Notebook on a minibinder against the DUF4829 domain-containing protein from Laceyella tengchongensis

The target is the DUF4829 domain-containing protein from Laceyella tengchongensis.

Target sequence: MNKTYIYMTILAVCLTFSLIGNMTQFNKINELEHIIKKLTEQDKAQAVAKQFVLTLMDTPTPENEKKLRSITTQKAQQKIFANDMDLEDESTKGIKQRVTIEKTYFNRLSLNHVNILIQFRVYHDIGNGQSTAGMYEMNINLTSDGQGVWKVDSYDFEIQNEKNLDEIAIKDEE

Starting binder, the first template: MRKLKKLFRAFLKDLEKAESPEEKAEIVEEFLEIFEEYEKESGDKGNSWFMMWMMPWLESMYRKYKKEVKKKR

Predicted structure:
Amino acid sequence: MNKTYIYMTILAVCLTFSLIGNMTQFNKINELEHIIKKLTEQDKAQAVAKQFVLTLMDTPTPENEKKLRSITTQKAQQKIFANDMDLEDESTKGIKQRVTIEKTYFNRLSLNHVNILIQFRVYHDIGNGQSTAGMYEMNINLTSDGQGVWKVDSYDFEIQNEKNLDEIAIKDEE
Amino acid sequence: MRKLKKLFRAFLKDLEKAESPEEKAEIVEEFLEIFEEYEKESGDKGNSWFMMWMMPWLESMYRKYKKEVKKKR
């Protein structure tokens, strides 16, 4: 038996296993990169959606208007700013709200379109160290330019009632 | 549009003048009815920034005054 032939066969087997191992690692790296990008874009969209809710419920100021415009499409802005708001109106300055986000539900519709449902509470101070809270829901559709910039494209606002939700102001009745 | 803001200012003044929780609850309830009618007339514009920002506060004040009414009873 020719020793050269035996050595060539062993080498060929070793190279084959090495190539299979390299292809497996390359595929795993590509899979991980895809997962990382997907999770990164999910986090960005959720941050924009949360920022949208928090800014909407914050005091209507020129600074908050600028912020809302920067994270929304023109389509959304037509609805948000449909009723002219006088941001220097003294009658609104006494109204203070504190907001907590309770739950966020993410649903990817396509590469560049997601739906995020945010459930949140809005608190108001009613005196004597007491506050009231209502539970609300915002259903938000966001779109991306494909370069990691997410904006609110449309939304629906709802009051949570009758569904095991905390209507704190009337809680003591029951 | 500017009609709602004018009504809101009048509502706030009426609320400040009110002396009892029953009167205050009635004033808030009346304004919520006006707000509801405005939403119907506005269609999709009923979810504007002003209306979404104001609604939680109106509900909070209504709950506050209804709670105060029940405490007196």

Every structure and every binding outcome below is computed; nothing here has been measured.

The first mutant carries L12V/D44E/M52I. In the template, L12 on helix 1 packs against target S91, D44 in a loop has only marginal contact with K79, and M52 on helix 3 sits against L56, M138, Y155 and F157. The binder bearing the three edits is predicted to engage the target about as tightly as the template does, so the template stays. V12 now only grazes S91, E44 is as peripheral as D44 was, and I52 rests on M57, Y155 and F157. Each edit keeps the character of the old side chain, greasy for greasy and acid for acid, which may be why little changes.

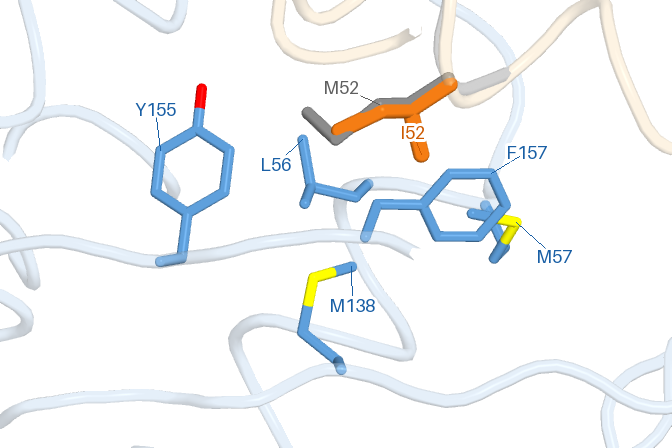
Close-up of M52I, with the old side chain in gray, the new one in orange and target residues L56, M57, M138, Y155 and F157 in blue. Dashes in these pictures mark polar contacts in a single prediction; some don't hold up in repeat predictions, and the text doesn't count them.

The next mutant is N47D. N47 lies in the loop before helix 3, where it packs on target K79 and Y155 and its backbone hydrogen-bonds to Y155. With the template as the baseline, N47D is predicted to keep affinity at about the same level, and it is not carried forward. D47 keeps the backbone bond and gains a salt bridge with K79, but its negative charge also lies close to D156. Attraction to one residue and repulsion from the other probably offset each other.

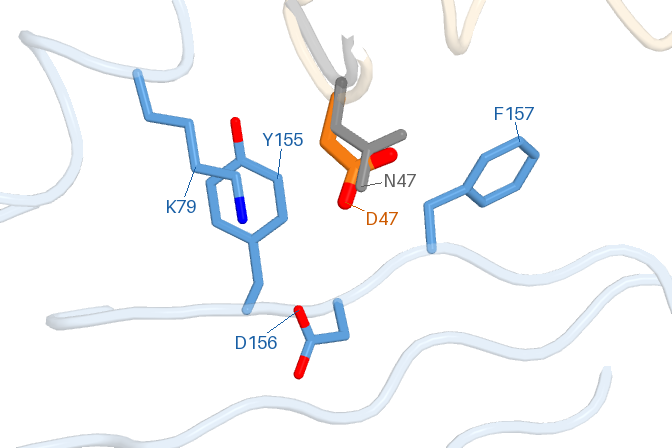
Close-up of N47D beside target residues K79, Y155, D156 and F157.

W53P changes a helix 3 tryptophan that packs on target M57, P60, T92 and I95, while its backbone hydrogen-bonds to Q97. The entry for this mutant lists a strongly unfavorable predicted effect on binding, and the template is kept. P53 makes only slight contact with L56, M57, D58, I95 and Q97, and the backbone bond is gone. Proline is far smaller than tryptophan, has no aromatic ring and suits the middle of a helix poorly, so a loss of buried surface is the likely cause.

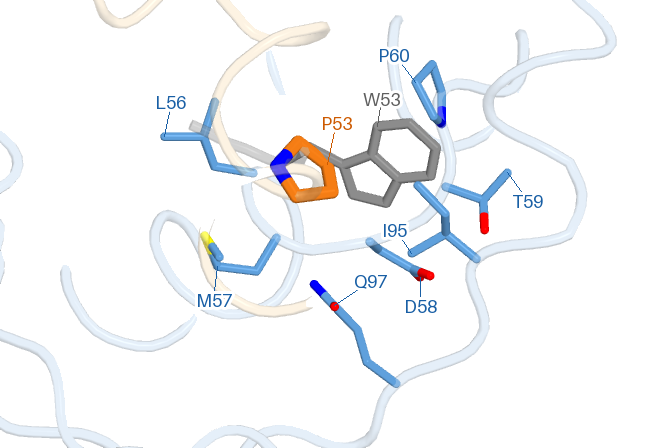
Close-up of W53P with target residues L56, M57, D58, T59, P60, I95 and Q97.

R9K/S60Q/R63Q comes next. R9 on helix 1 forms a salt bridge with target D89. On helix 3, S60 hydrogen-bonds to H124 and T132, and R63 hydrogen-bonds to the backbone of A133. The combined substitution is predicted to reduce affinity, and the template does not change. K9 keeps the salt bridge, and Q60 makes more hydrogen bonds than serine did, reaching Y136 and the backbone of V122 and A133. Q63, however, loses the bond to A133 and only skirts E162 and D166. Losing a positive charge near those acids may contribute, but the three edits cannot be separated here.

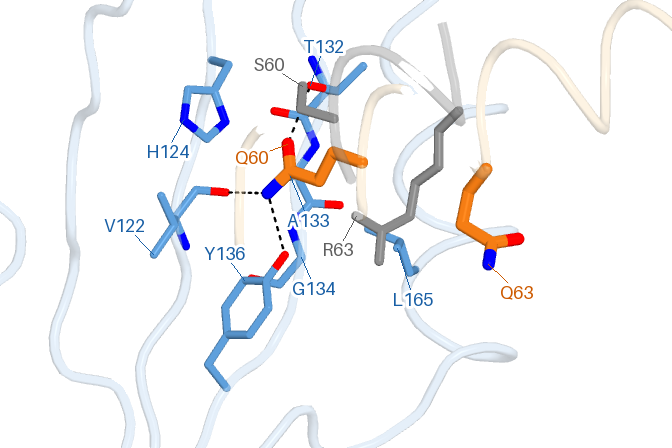
Close-up of S60Q and R63Q near target residues V122, H124, T132, A133, G134, Y136 and L165.

M1S edits the first residue of the binder, in a loop, where M1 packs on target N83. When M1S is introduced into the template, predicted binding is left essentially unchanged, and the edit is not adopted. S1 still packs on N83. The side chain here makes one contact at the end of the chain, so its size and greasiness probably matter little.

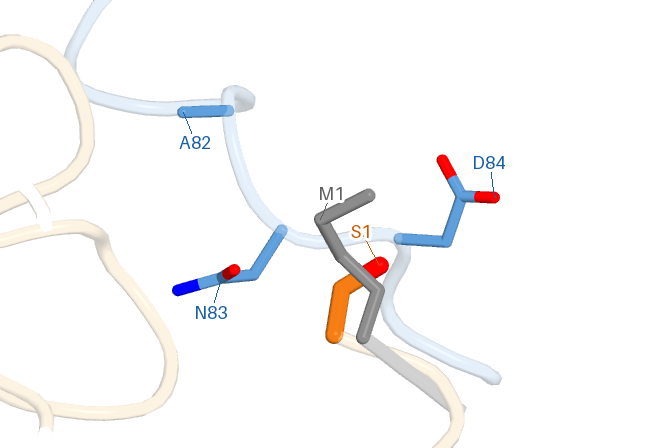
Close-up of M1S with target residues A82, N83 and D84.

M61Y lies on helix 3, where M61 has only glancing contact with target I126. The edit is expected to lower affinity for the target, and the template stands. Y61 packs on I126 more fully than methionine did, and the neighboring E59 picks up packing on L165. The listed contacts therefore improve while the predicted binding worsens, and they do not explain the result.

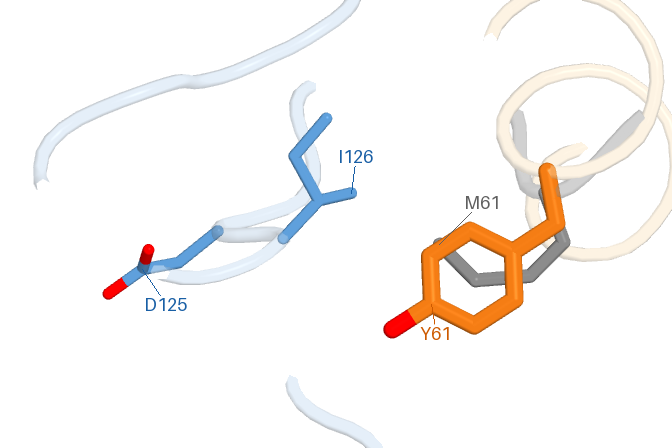
Close-up of M61Y with target residues D125 and I126.

S60E returns to position 60 on its own. S60 packs on target H124 and hydrogen-bonds to H124 and T132. The binder bearing S60E is predicted to engage the target less tightly than the template does, so S60 remains. E60 packs on both residues but keeps only the bond to T132. Elsewhere, M52 loses its packing on M138, and R63 loses its bond to the backbone of A133. A longer, negatively charged side chain is probably a poor replacement for a small neutral one at this spot.

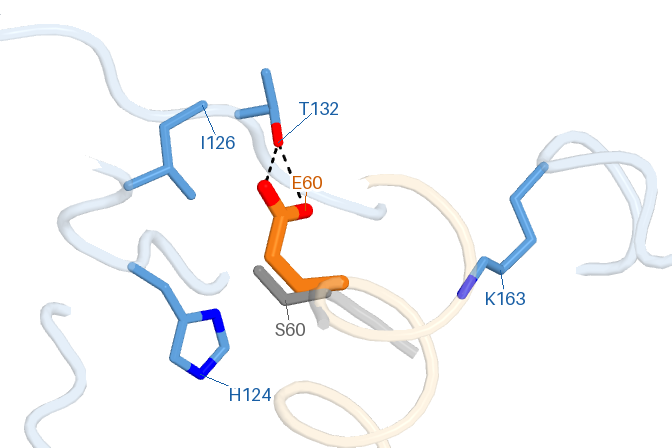
Close-up of S60E with target residues H124, I126, T132 and K163.

K5Q/S48N/M52V joins three edits. K5 on helix 1 packs on target M85 and hydrogen-bonds to the backbone of D84. S48, in the loop before helix 3, packs on and hydrogen-bonds to N83. M52 packs on L56, M138, Y155 and F157. With the template as the baseline, the trio is predicted to raise affinity, and all three edits are carried into a new template. Q5 packs on M85 and D86 and hydrogen-bonds to D89 and to the backbone of D86. N48 keeps the packing but not the hydrogen bond, and V52 narrows its contacts to L56 and F157. Binder R2 also gains a salt bridge with D84. The added polar contacts along this acidic stretch may help, though no single edit can be credited.

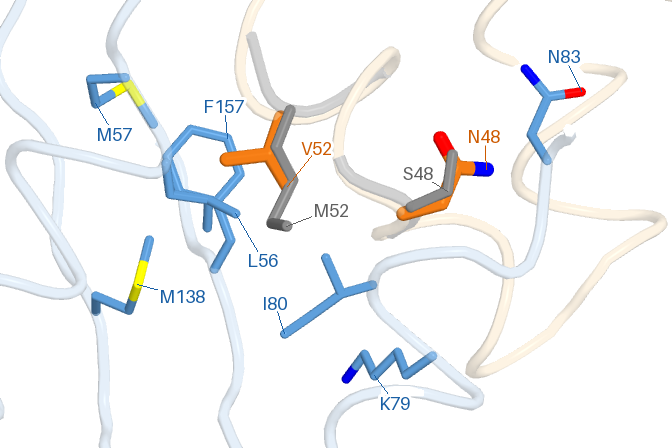
Close-up of M52V and S48N with target residues L56, M57, K79, I80, N83, M138 and F157.

F8R is made on that new template. F8 on helix 1 packs on target S91, T92 and I95. The entry for F8R lists a favorable predicted effect on binding, and R8 joins the template. R8 hydrogen-bonds to the backbone of S91 and K93 while still packing on I95, and Q5 now also reaches S91 and T92. The likely reason is that arginine can satisfy polar backbone groups that phenylalanine cannot, without giving up all the greasy contact.

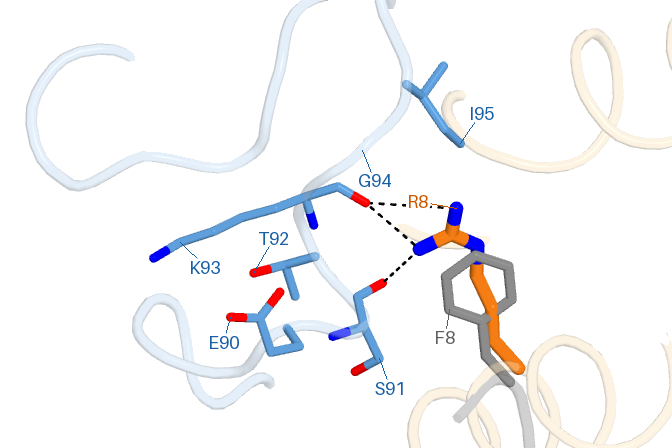
Close-up of F8R with target residues E90, S91, T92, K93, G94 and I95.

D44Y replaces a loop aspartate that, in the current template, packs on target K79 and forms a salt bridge with it, though it also sits near the like-charged D156. The D44Y substitution is predicted to reduce affinity sharply, and D44 stays. Y44 still packs on K79 but has no charge to pair with it. R2 also loses its salt bridges with D84 and D86. Losing the charge pairing with the lysine is the plainest explanation.

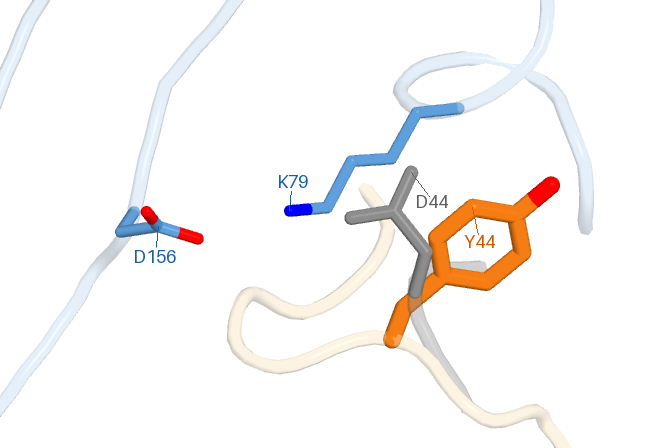
Close-up of D44Y with target residues K79 and D156.

W57L changes a helix 3 tryptophan that packs on target I95 and H124. When it is introduced into the template, predicted binding is weakened by a large margin, and W57 is retained. L57 touches the same two residues, but R2 loses its packing on D84 and D86 and its salt bridge with D86. Leucine is smaller and lacks the aromatic ring, so it probably fills this site less well.

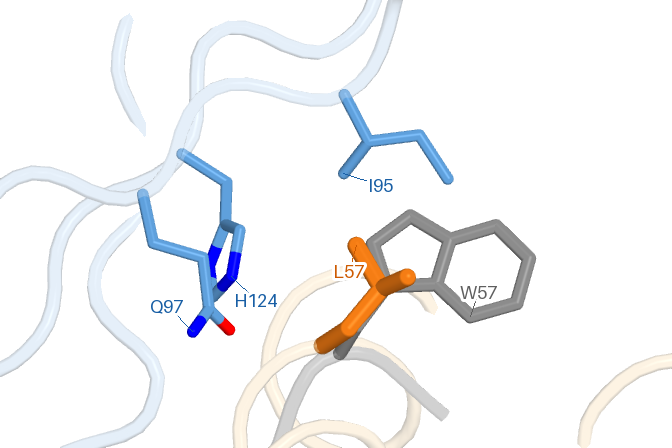
Close-up of W57L with target residues I95, Q97 and H124.

M51F edits a helix 3 residue whose only contact is a light one with target I159. The edit is expected to leave affinity about where it was, and the template is unchanged. F51 touches F157 just as lightly. One greasy side chain replaces another at the rim of the interface, which may be why the swap matters so little.

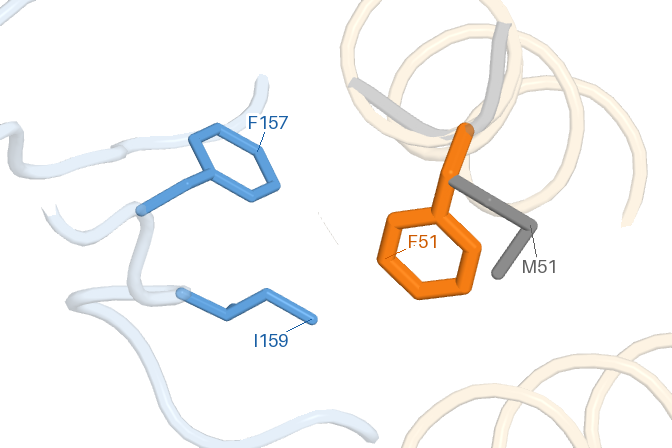
Close-up of M51F with target residues F157 and I159.

L4R edits helix 1 where L4 packs on target N83. The binder bearing L4R is predicted to engage the target far less tightly than the template does, and L4 stays. R4 scarcely meets N83, and Q5 loses its packing on M85 and D86 and its hydrogen bond to S91. A long charged side chain is probably unsuited to a place held by a compact greasy one.

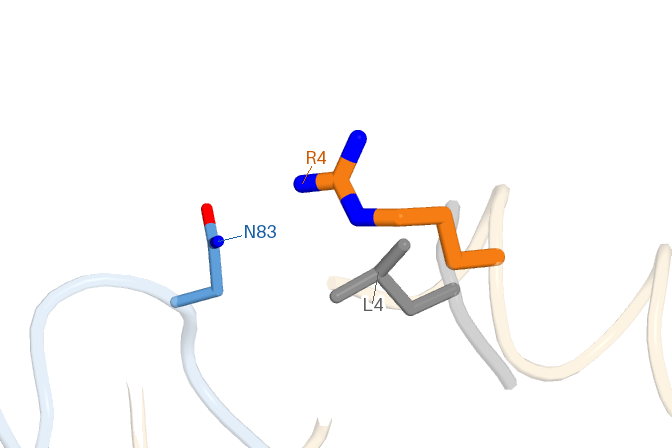
Close-up of L4R with target residue N83.

R8K/P56A/W57L alters three template residues. R8 hydrogen-bonds to the backbone of S91 and K93 and packs on I95, P56 on helix 3 packs on M57, V122 and Y136, and W57 packs on I95 and H124. With the template as the baseline, this mutant is predicted to lower affinity, and none of its edits is kept. K8 trades the backbone bonds for a salt bridge with D89, A56 keeps only Y136, and L57 touches the same residues as W57. The whole binder also shifts on the target. W57L alone is already unfavorable, so the smaller side chain there may contribute, but the shares of R8K and P56A stay unknown.

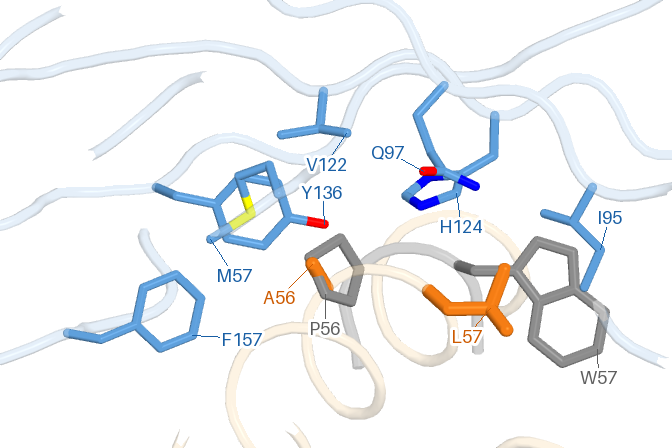
Close-up of P56A and W57L with target residues M57, I95, Q97, V122, H124, Y136 and F157.

L4F tests position 4 again, where L4 packs on target N83. The entry for L4F lists an unfavorable predicted effect on binding, and leucine is kept. F4 still packs on N83, but D44 loses its salt bridge with K79 and W53 its packing on K93. The bulkier aromatic ring may be too large here, though the direct contact does not show it.

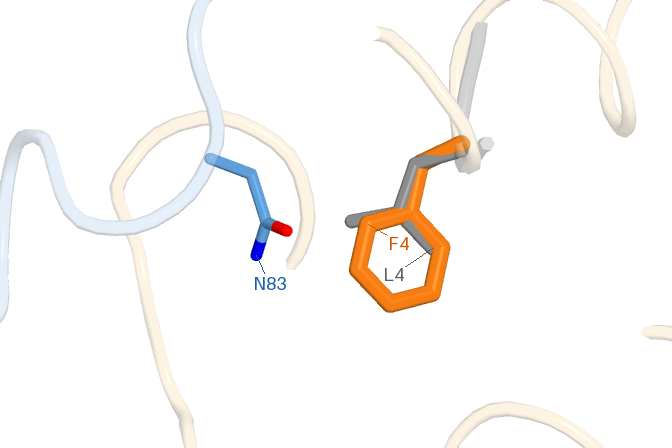
Close-up of L4F with target residue N83.

F50T edits a helix 3 phenylalanine that packs on target M85. The F50T substitution is predicted to reduce affinity greatly, and F50 remains. T50 still packs on M85, while R2 loses its packing on D84 and D86 and its salt bridge with D84. Threonine is smaller and more polar, so it probably offers this greasy spot too little.

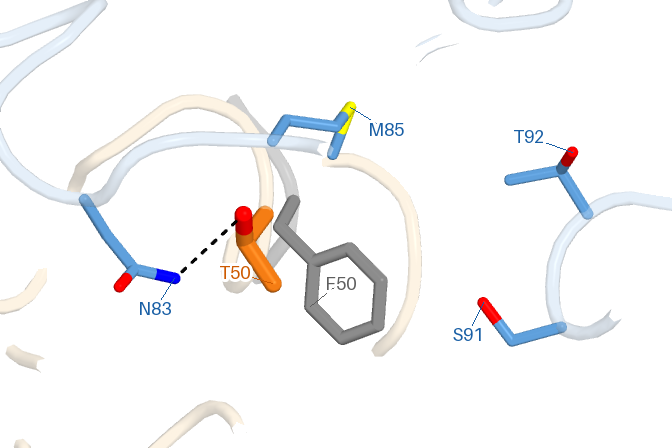
Close-up of F50T with target residues N83, M85, S91 and T92.

The best design overall is therefore the template carrying K5Q, S48N, M52V and F8R, predicted to bind far better than the starting binder.

Final binder sequence: MRKLQKLRRAFLKDLEKAESPEEKAEIVEEFLEIFEEYEKESGDKGNNWFMVWMMPWLESMYRKYKKEVKKKR

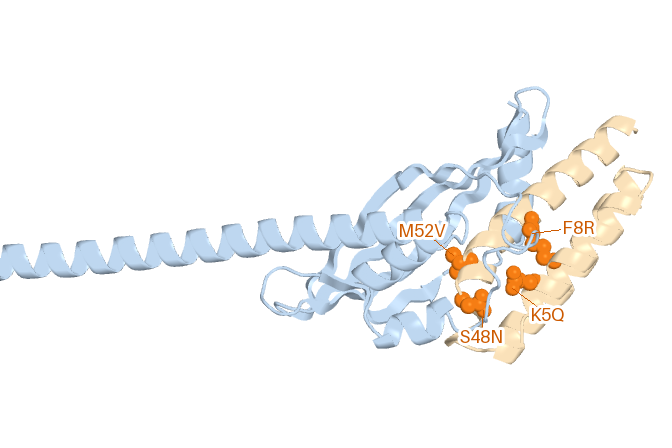
The whole final complex, with the target in pale blue, the binder in pale orange and the side chains that differ from the start as orange spheres.

For this target, the predictions favor a helix 3 that presents large aromatic side chains. W53, W57 and F50 all lose heavily when replaced by something smaller, and W49, never edited, covers the greasy patch around L56, L68, I80 and F81. Position 52 accepts methionine, isoleucine or valine, though the last two are seen only alongside other edits. On helix 1, the predictions favor leucine at position 4 over either arginine or phenylalanine, and arginine at position 8 over phenylalanine. Glutamine at position 5 belongs to a favorable set, but its own share is unproven.

Charge should follow the target. Its acidic stretch at D84, D86 and D89 suits basic residues such as R2 and R9, and K79 suits an acid at position 44. Position 60 favors a small neutral serine over glutamate. The predictions advise against proline at position 53, tyrosine at positions 44 and 61, and trimming the helix 3 aromatics. Positions 1 and 51 appear tolerant of the one change tried at each, while positions 56 and 63 were changed only in combination and remain open.